Designing a minibinder against a DUF4369 domain-containing protein

The target is a DUF4369 domain-containing protein from Flavobacteriaceae, and the sequence used here may be just one domain of it.

Target sequence: MLLFFNQVTSQDKEAEIFFKDGTSLHGFGMIYKNNKIKFKLFLDDEPDIWTHLMVKGIVFYDYNHGGMYEYVVLKPGGSPQLLEVLSEGEVTLYANVLSINYYEHVDLDINVNDHGFNTFPVSIKKKKYTTVDLYVKRESEKYPTVLNGRFRNTSQKYFSDCKEVLEKLQTGEFRKTNANELVDYYNDFCF

The site takes in helices near the end of the target chain, along with neighbouring strands and loops, and it mixes acidic and aromatic side chains. Facing it is a helical minibinder of 65 residues.

Starting binder sequence: MTEEELRELEQYLKENVDSFNSREAYKYQNILRSAVRELEKGGGKISKEEEEKLREVFRAIRAKR

Modelled complex:
Amino acid sequence: MLLFFNQVTSQDKEAEIFFKDGTSLHGFGMIYKNNKIKFKLFLDDEPDIWTHLMVKGIVFYDYNHGGMYEYVVLKPGGSPQLLEVLSEGEVTLYANVLSINYYEHVDLDINVNDHGFNTFPVSIKKKKYTTVDLYVKRESEKYPTVLNGRFRNTSQKYFSDCKEVLEKLQTGEFRKTNANELVDYYNDFCF
Amino acid sequence: MTEEELRELEQYLKENVDSFNSREAYKYQNILRSAVRELEKGGGKISKEEEEKLREVFRAIRAKR
């Protein structure tokens, strides 16, 4: 007897969740409502919902784009935010991918004559605008530094101890669009 | 750490990185960073050509993380 169900879900990813007490679990997870983590040990389990209260972060083992996420307090008195870690080392680079979704509503013409079938209200077309906030932080710092908006000027100050990074900022080799390469270079070569 | 030792490490990583799992990639990334620092602290210099080769190795390791 073959009893096999296709339960492919794009939301469940092999992951390791890391707790503040230093322990971890392997299983399957997803980011939920931007700032929470659903996690389960086995695919057929119901997930638990975790927050910054007990969880330090989560690592997804994705073949194309593995993701490391950590809770980070961005400013004094702020709630911890779950940010993607793009580079780690002496300086950690975080990204907060901000999405603005809006829906284009297209009424489906349902030929309803009978009661129960109204115009089906929407064929939902999502348009997504993505902005990326970039943050850098050293272990010695309490809060990260935002790189957006004044990327070159702020980066020149933040990485001022490394001539090679400063040169690459001046020539345009390092820009906002490849900030991960900048921080990787710093961590690999500069201190 | 000598320049010859760094080149041997670089060659080993080039030949083996495709077989790394994520934990090996993290481990060897840290090993390579430490090797570069020790060479530079010992007065060695990394030429621009060697730097570009090392960046490609670091990039390959990161792709395995």

Every structure and every effect on binding described here is computed, not measured. Each candidate is made from the parent, meaning the best design so far.

1. Glu40, in the binder's second helix, only grazes target Phe189. What happens when Glu40Arg reverses its charge? Result: a large predicted loss of binding. The candidate cannot be placed reliably on the target, so there are no contacts to explain the loss. The starting design remains the parent.

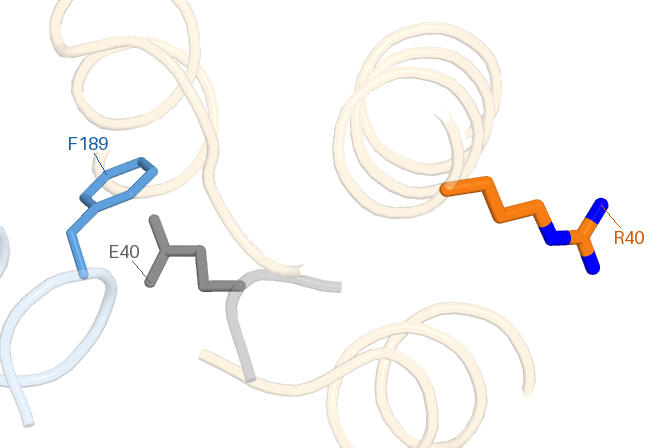
Glu40Arg overlaid on the parent's pose, with the old side chain in gray, the new one in orange and target Phe189 in blue. Each close-up shows one of several predicted models, with close polar atoms joined by dashes; the description keeps to bonds found in a majority of the models.

2. In the binder's third helix, Arg59 makes glancing contact with target Glu181. How does Arg59His fare? Result: the mutation is predicted to diminish binding sharply and is dropped. No dependable pose emerges. Histidine is shorter and mostly neutral, so it may give up an attraction to the glutamate that even a loosely placed arginine provides.

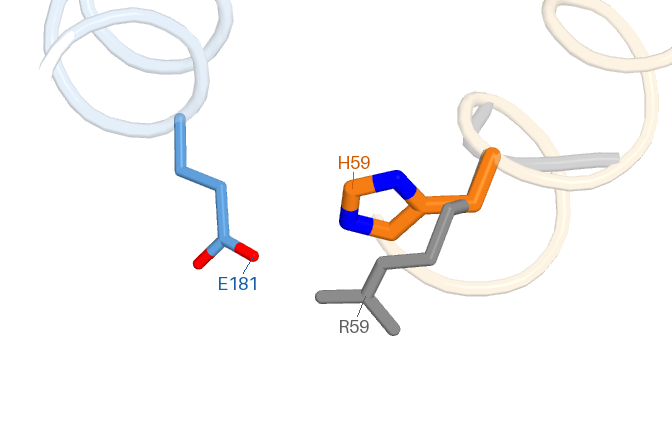
Arg59His on the parent's pose, beside target Glu181.

3. Binder Arg23, in the second helix, brushes target Glu16, His26 and Tyr61. What comes of Arg23Lys, which keeps the positive charge? Result: the predicted loss is large, and Arg23 stays. The binder's placement becomes uncertain. Charge alone seems insufficient here, perhaps because lysine lacks the flat guanidinium group that arginine can lay against rings.

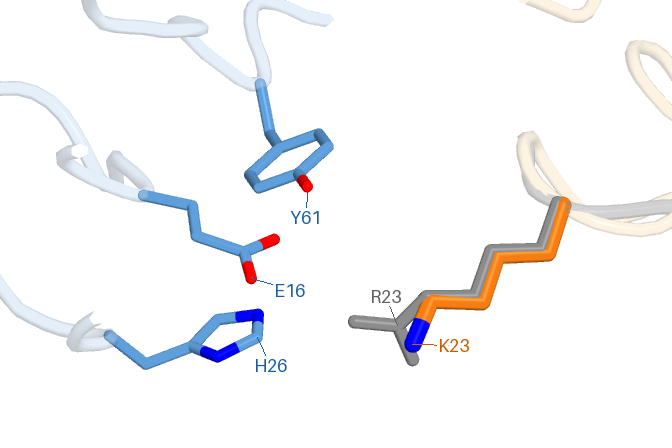
Arg23Lys on the parent's pose, with target Glu16, His26 and Tyr61.

4. Arg55, in the binder's third helix, forms a salt bridge with target Glu173 and rests against Tyr185 and Phe189, close to the like charge of target Lys168. What does Arg55Lys do in this setting? Result: it is predicted to diminish binding greatly, so the parent stands. The complex has no trustworthy arrangement. Arginine's reach and broad tip may be what let it serve the acid and the rings together.

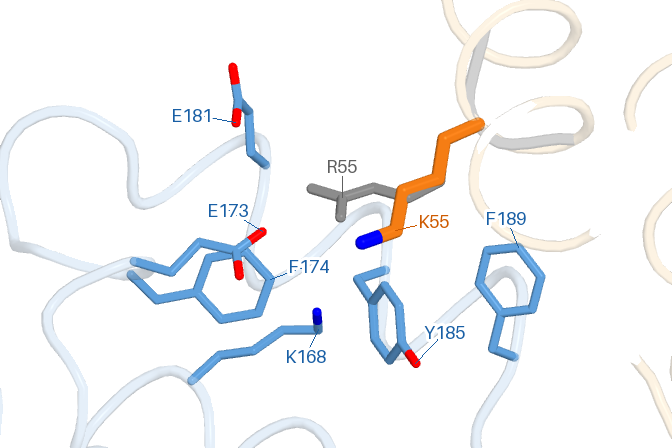
Arg55Lys on the parent's pose, among target Lys168, Glu173, Phe174, Glu181, Tyr185 and Phe189.

5. The binder ends in a loop residue, Arg65, which makes a salt bridge with target Glu88. What if Arg65Phe puts an aromatic ring there? Result: a steep predicted loss, and the mutation is discarded. No clear pose is found. Phenylalanine cannot pair with a carboxylate, so the end of the binder plausibly loses a tether.

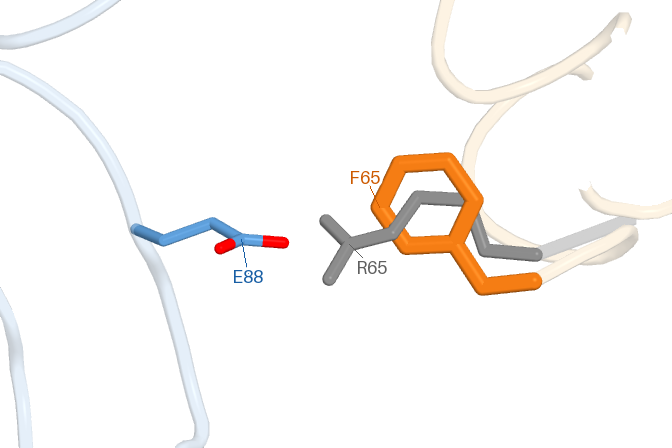
Arg65Phe on the parent's pose, near target Glu88.

6. Tyr26, in the binder's second helix, just reaches that same target Glu88. Which way does Tyr26Asp move the prediction? Result: it is predicted to diminish binding severely and is not kept. The binder's position is unresolved, but a likely cause is that aspartate removes a broad ring while bringing negative charge toward an acidic residue.

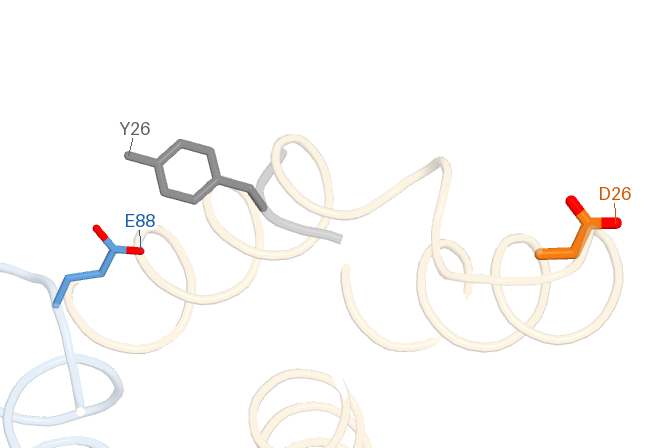
Tyr26Asp on the parent's pose, near target Glu88.

7. Binder Phe58, in the third helix, lies against target Asp188 and Phe189. With both an acid and a ring as neighbours, how does Phe58Lys do? Result: a predicted loss, which leaves the parent unchanged. There is no reliable pose to inspect. Lysine could in principle pair with the aspartate, but any such benefit appears not to repay the lost aromatic packing.

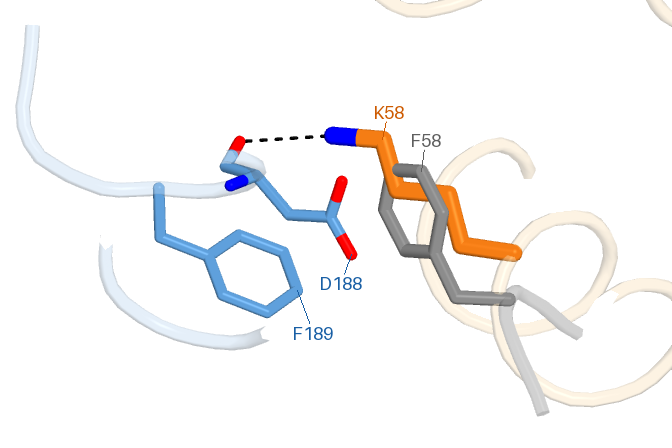
Phe58Lys with target Asp188 and Phe189.

8. What about Phe58Asn, which trades that same ring beside target Asp188 and Phe189 for a small, neutral amide? Result: this time the predicted loss is large, and Phe58 is retained. Placement is again uncertain. Both replacements suggest a need for nonpolar bulk, and lysine may do less harm because of its longer carbon chain or its charge.

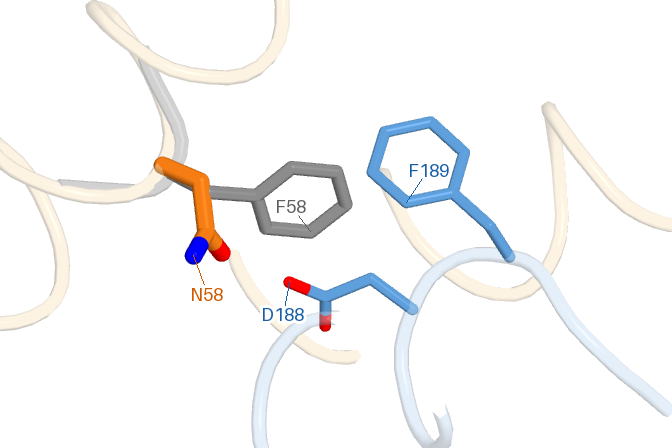
Phe58Asn on the parent's pose, with target Asp188 and Phe189.

9. Arg37, in the binder's second helix, hydrogen-bonds to the backbone of target Asn187 and leans on target Phe191. What follows from Arg37Ser? Result: the mutation is predicted to diminish binding greatly and is set aside. The candidate has no well-defined position on the target. Serine is probably too short for these contacts, and it also removes a positive charge near an acidic surface.

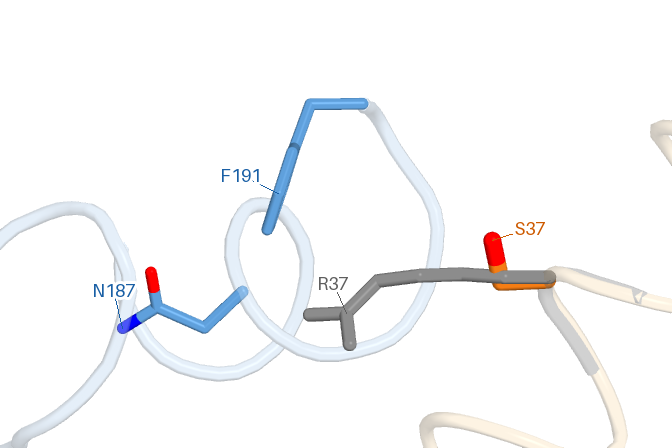
Arg37Ser on the parent's pose, with target Asn187 and Phe191.

10. Return to binder Tyr26 and its faint contact with target Glu88. What does the larger ring of Tyr26Trp bring? Result: a large predicted gain, and this candidate becomes the parent. Trp26 settles against target Met68 and Glu88, while binder Arg37 gives up its hydrogen bond to the target's Asn187 backbone and its contact with Phe191. The indole probably covers surface that tyrosine hardly reaches, which also fits the poor showing of the small aspartate.

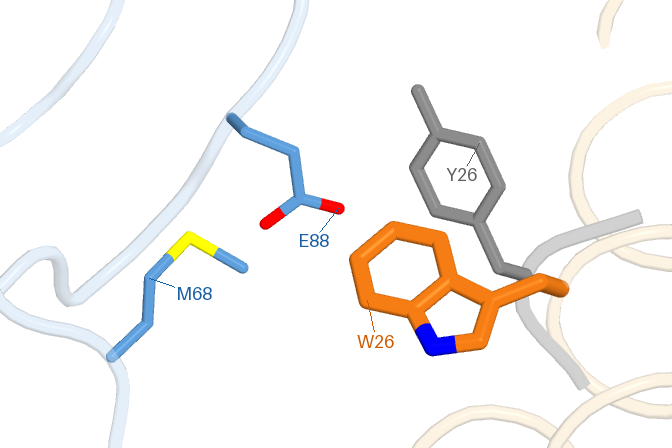
Tyr26Trp with target Met68 and Glu88.

11. Lys41, in the binder's second helix, has no lasting contact with the target. With Trp26 in place, what is the effect of Lys41Arg? Result: it is predicted to diminish binding sharply, so Lys41 stays. The pose can no longer be assigned with confidence, and the contacts offer no explanation.

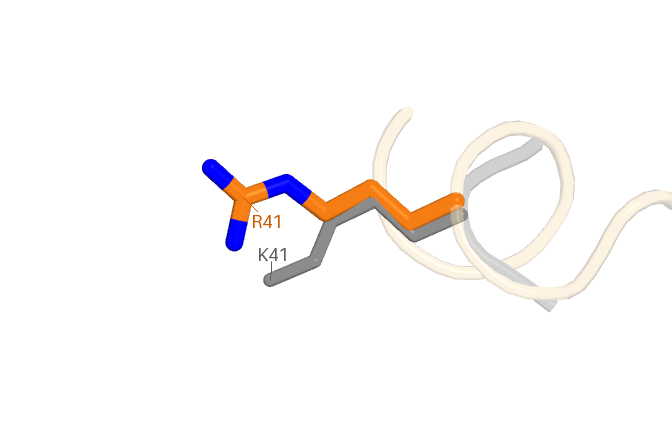
Lys41Arg on the parent's pose, with no target residue close enough to draw.

12. Binder Arg33, in the second helix, hydrogen-bonds to the backbone of target Glu88, lies along target Asn187 and Asp188, and forms a salt bridge with the latter. How does the nonpolar Arg33Leu compare? Result: a heavy predicted loss, and the parent is kept. No convincing pose appears. Leucine's side chain can form neither hydrogen bonds nor salt bridges, so a link between separate stretches of the target is presumably broken.

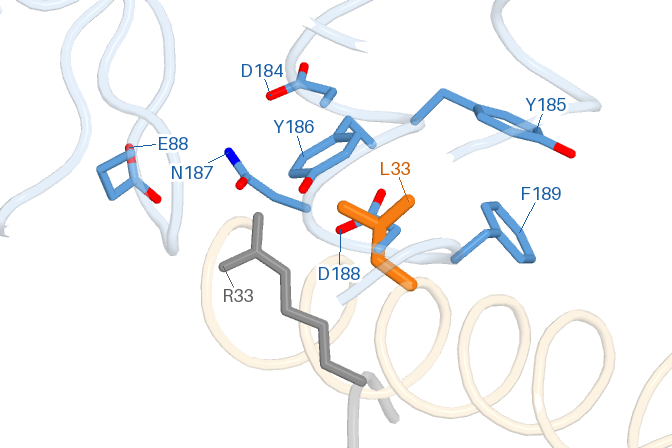
Arg33Leu on the parent's pose, with target Glu88, Asp184, Tyr185, Tyr186, Asn187, Asp188 and Phe189.

13. Binder Glu40 still only skims target Phe189. What does Glu40Arg, the mutation of candidate 1, do in the present parent? Result: it is predicted to boost binding greatly, and the new parent carries both Trp26 and Arg40. Arg40 hydrogen-bonds to the backbone of target Phe189 and rests on Phe191. Farther off, binder Arg23 gains a salt bridge with target Glu14 and packing against Tyr61, and binder Trp26 reaches target Val59. Binder Arg33 stops packing against target Asp188 but keeps their salt bridge. Only Trp26 separates this candidate from the first, so the benefit depends on it. Perhaps the tryptophan seats one end of the helix well enough for arginine to engage at the other.

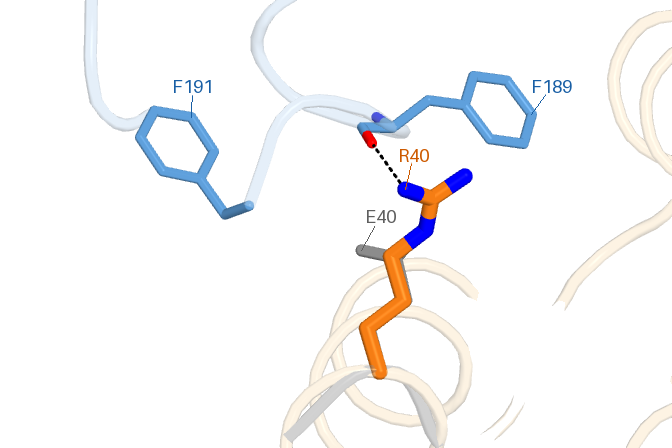
Glu40Arg with target Phe189 and Phe191, the earlier binder overlaid on the new pose.

14. Gln29, in the binder's second helix, hydrogen-bonds to target Glu88. What happens with Gln29Tyr? Result: a predicted loss, so Gln29 is kept. Tyr29 bonds to target Asp188 instead, and the binder shifts. Binder Arg33 gains packing against target Asp188 and a hydrogen bond to the Phe191 backbone, and binder Arg40 meets target Glu164. However, binder Ser22 and Arg23 leave target Tyr61, and the salt bridge from Arg23 to target Glu14 breaks. The bulkier side chain seems to favor a pose that sacrifices the start of the helix.

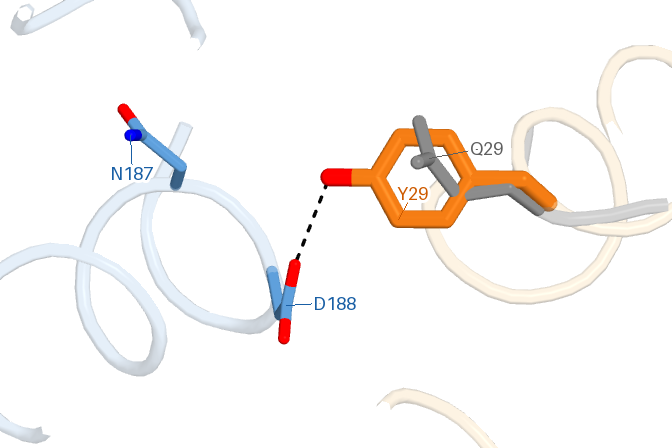
Gln29Tyr with target Asn187 and Asp188, the parent overlaid on the new pose.

15. Arg62, in the binder's third helix, sits against target Asp184 and forms salt bridges with it and with Asp188. How does Arg62Gln, polar but uncharged, perform? Result: it is predicted to diminish binding greatly and is not carried forward. Gln62 only brushes target Leu86 and Asp184. Binder Arg33 regains packing against target Asp188, but binder Ser22 loses target Tyr61, and binder Trp26 loses target Val59 and Tyr61. The salt bridges probably help steady the wider interface.

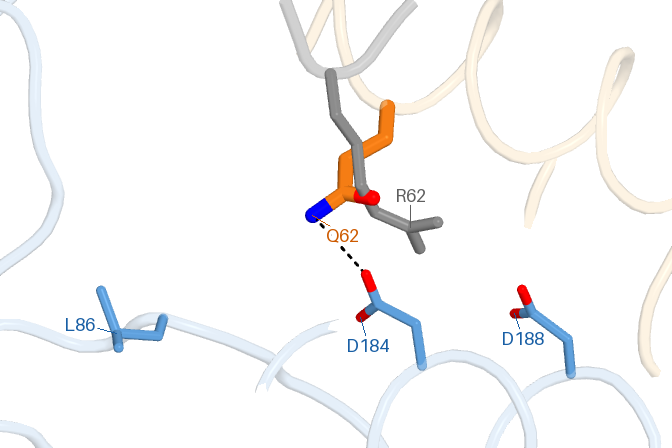
Arg62Gln with target Leu86, Asp184 and Asp188.

16. Binder Lys27 sits next to Trp26 in the second helix and makes no persistent contact with the target. What does Lys27Phe do? Result: a predicted loss, and the parent is unchanged. Phe27 finds no steady partner on the target either, so the contacts do not account for the outcome.

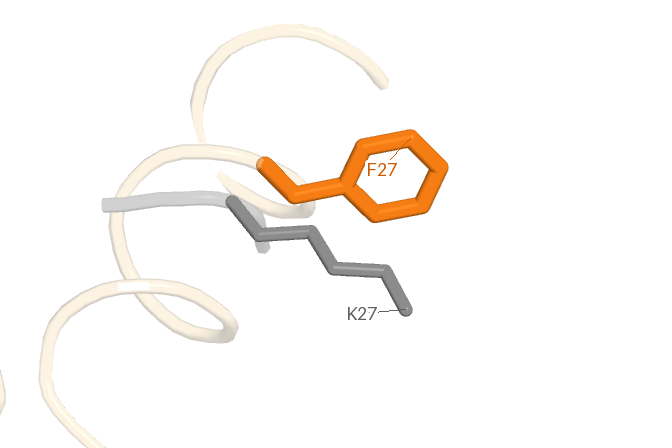
Lys27Phe, with no target residue close enough to draw.

The best design overall is candidate 13, which carries Tyr26Trp and Glu40Arg. It shows a large predicted gain over the start, and its interface is modelled with confidence.

Final binder sequence: MTEEELRELEQYLKENVDSFNSREAWKYQNILRSAVRELRKGGGKISKEEEEKLREVFRAIRAKR

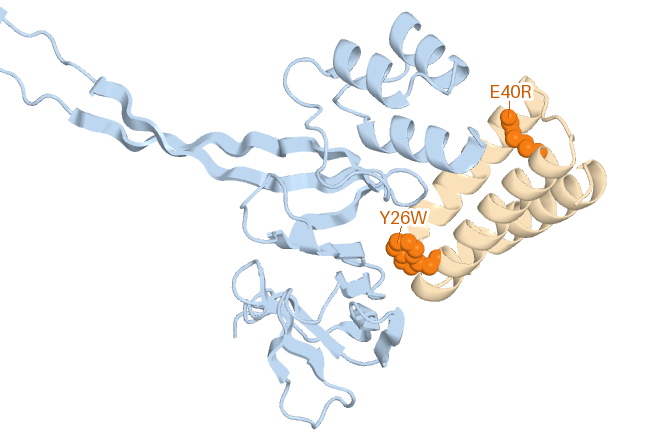
The whole final complex, with the target in pale blue, the binder in pale orange and the side chains from Tyr26Trp and Glu40Arg as orange spheres.

What, then, does this target want from a binder? On the binder's second helix, the predictions favor a large aromatic at position 26, where tryptophan lies against target Val59, Tyr61, Met68 and Glu88. With that tryptophan present, they favor arginine at 40, reaching the target's Phe189 backbone and Phe191. They also favor keeping binder Arg23 for target Glu14 and Tyr61, binder Gln29 for target Glu88, and binder Arg33 for target Glu88 and Asp188.

On the third helix, the predictions favor phenylalanine at 58, which joins the untested binder residues Val36, Glu51 and Leu54 around target Phe189. Around that patch they favor arginines facing acids: binder positions 55, 59 and 62, and 65 in the tail, pair respectively with target Glu173, Glu181, the Asp184 and Asp188 pair, and Glu88.

The predictions disfavor an acid at binder position 26, tyrosine at 29, polar replacements at 58 and every tested replacement of an arginine, including serine at 37 and even lysine at 23 or 55. They also favor leaving binder Lys27 and Lys41 alone, although neither has a steady partner on the target.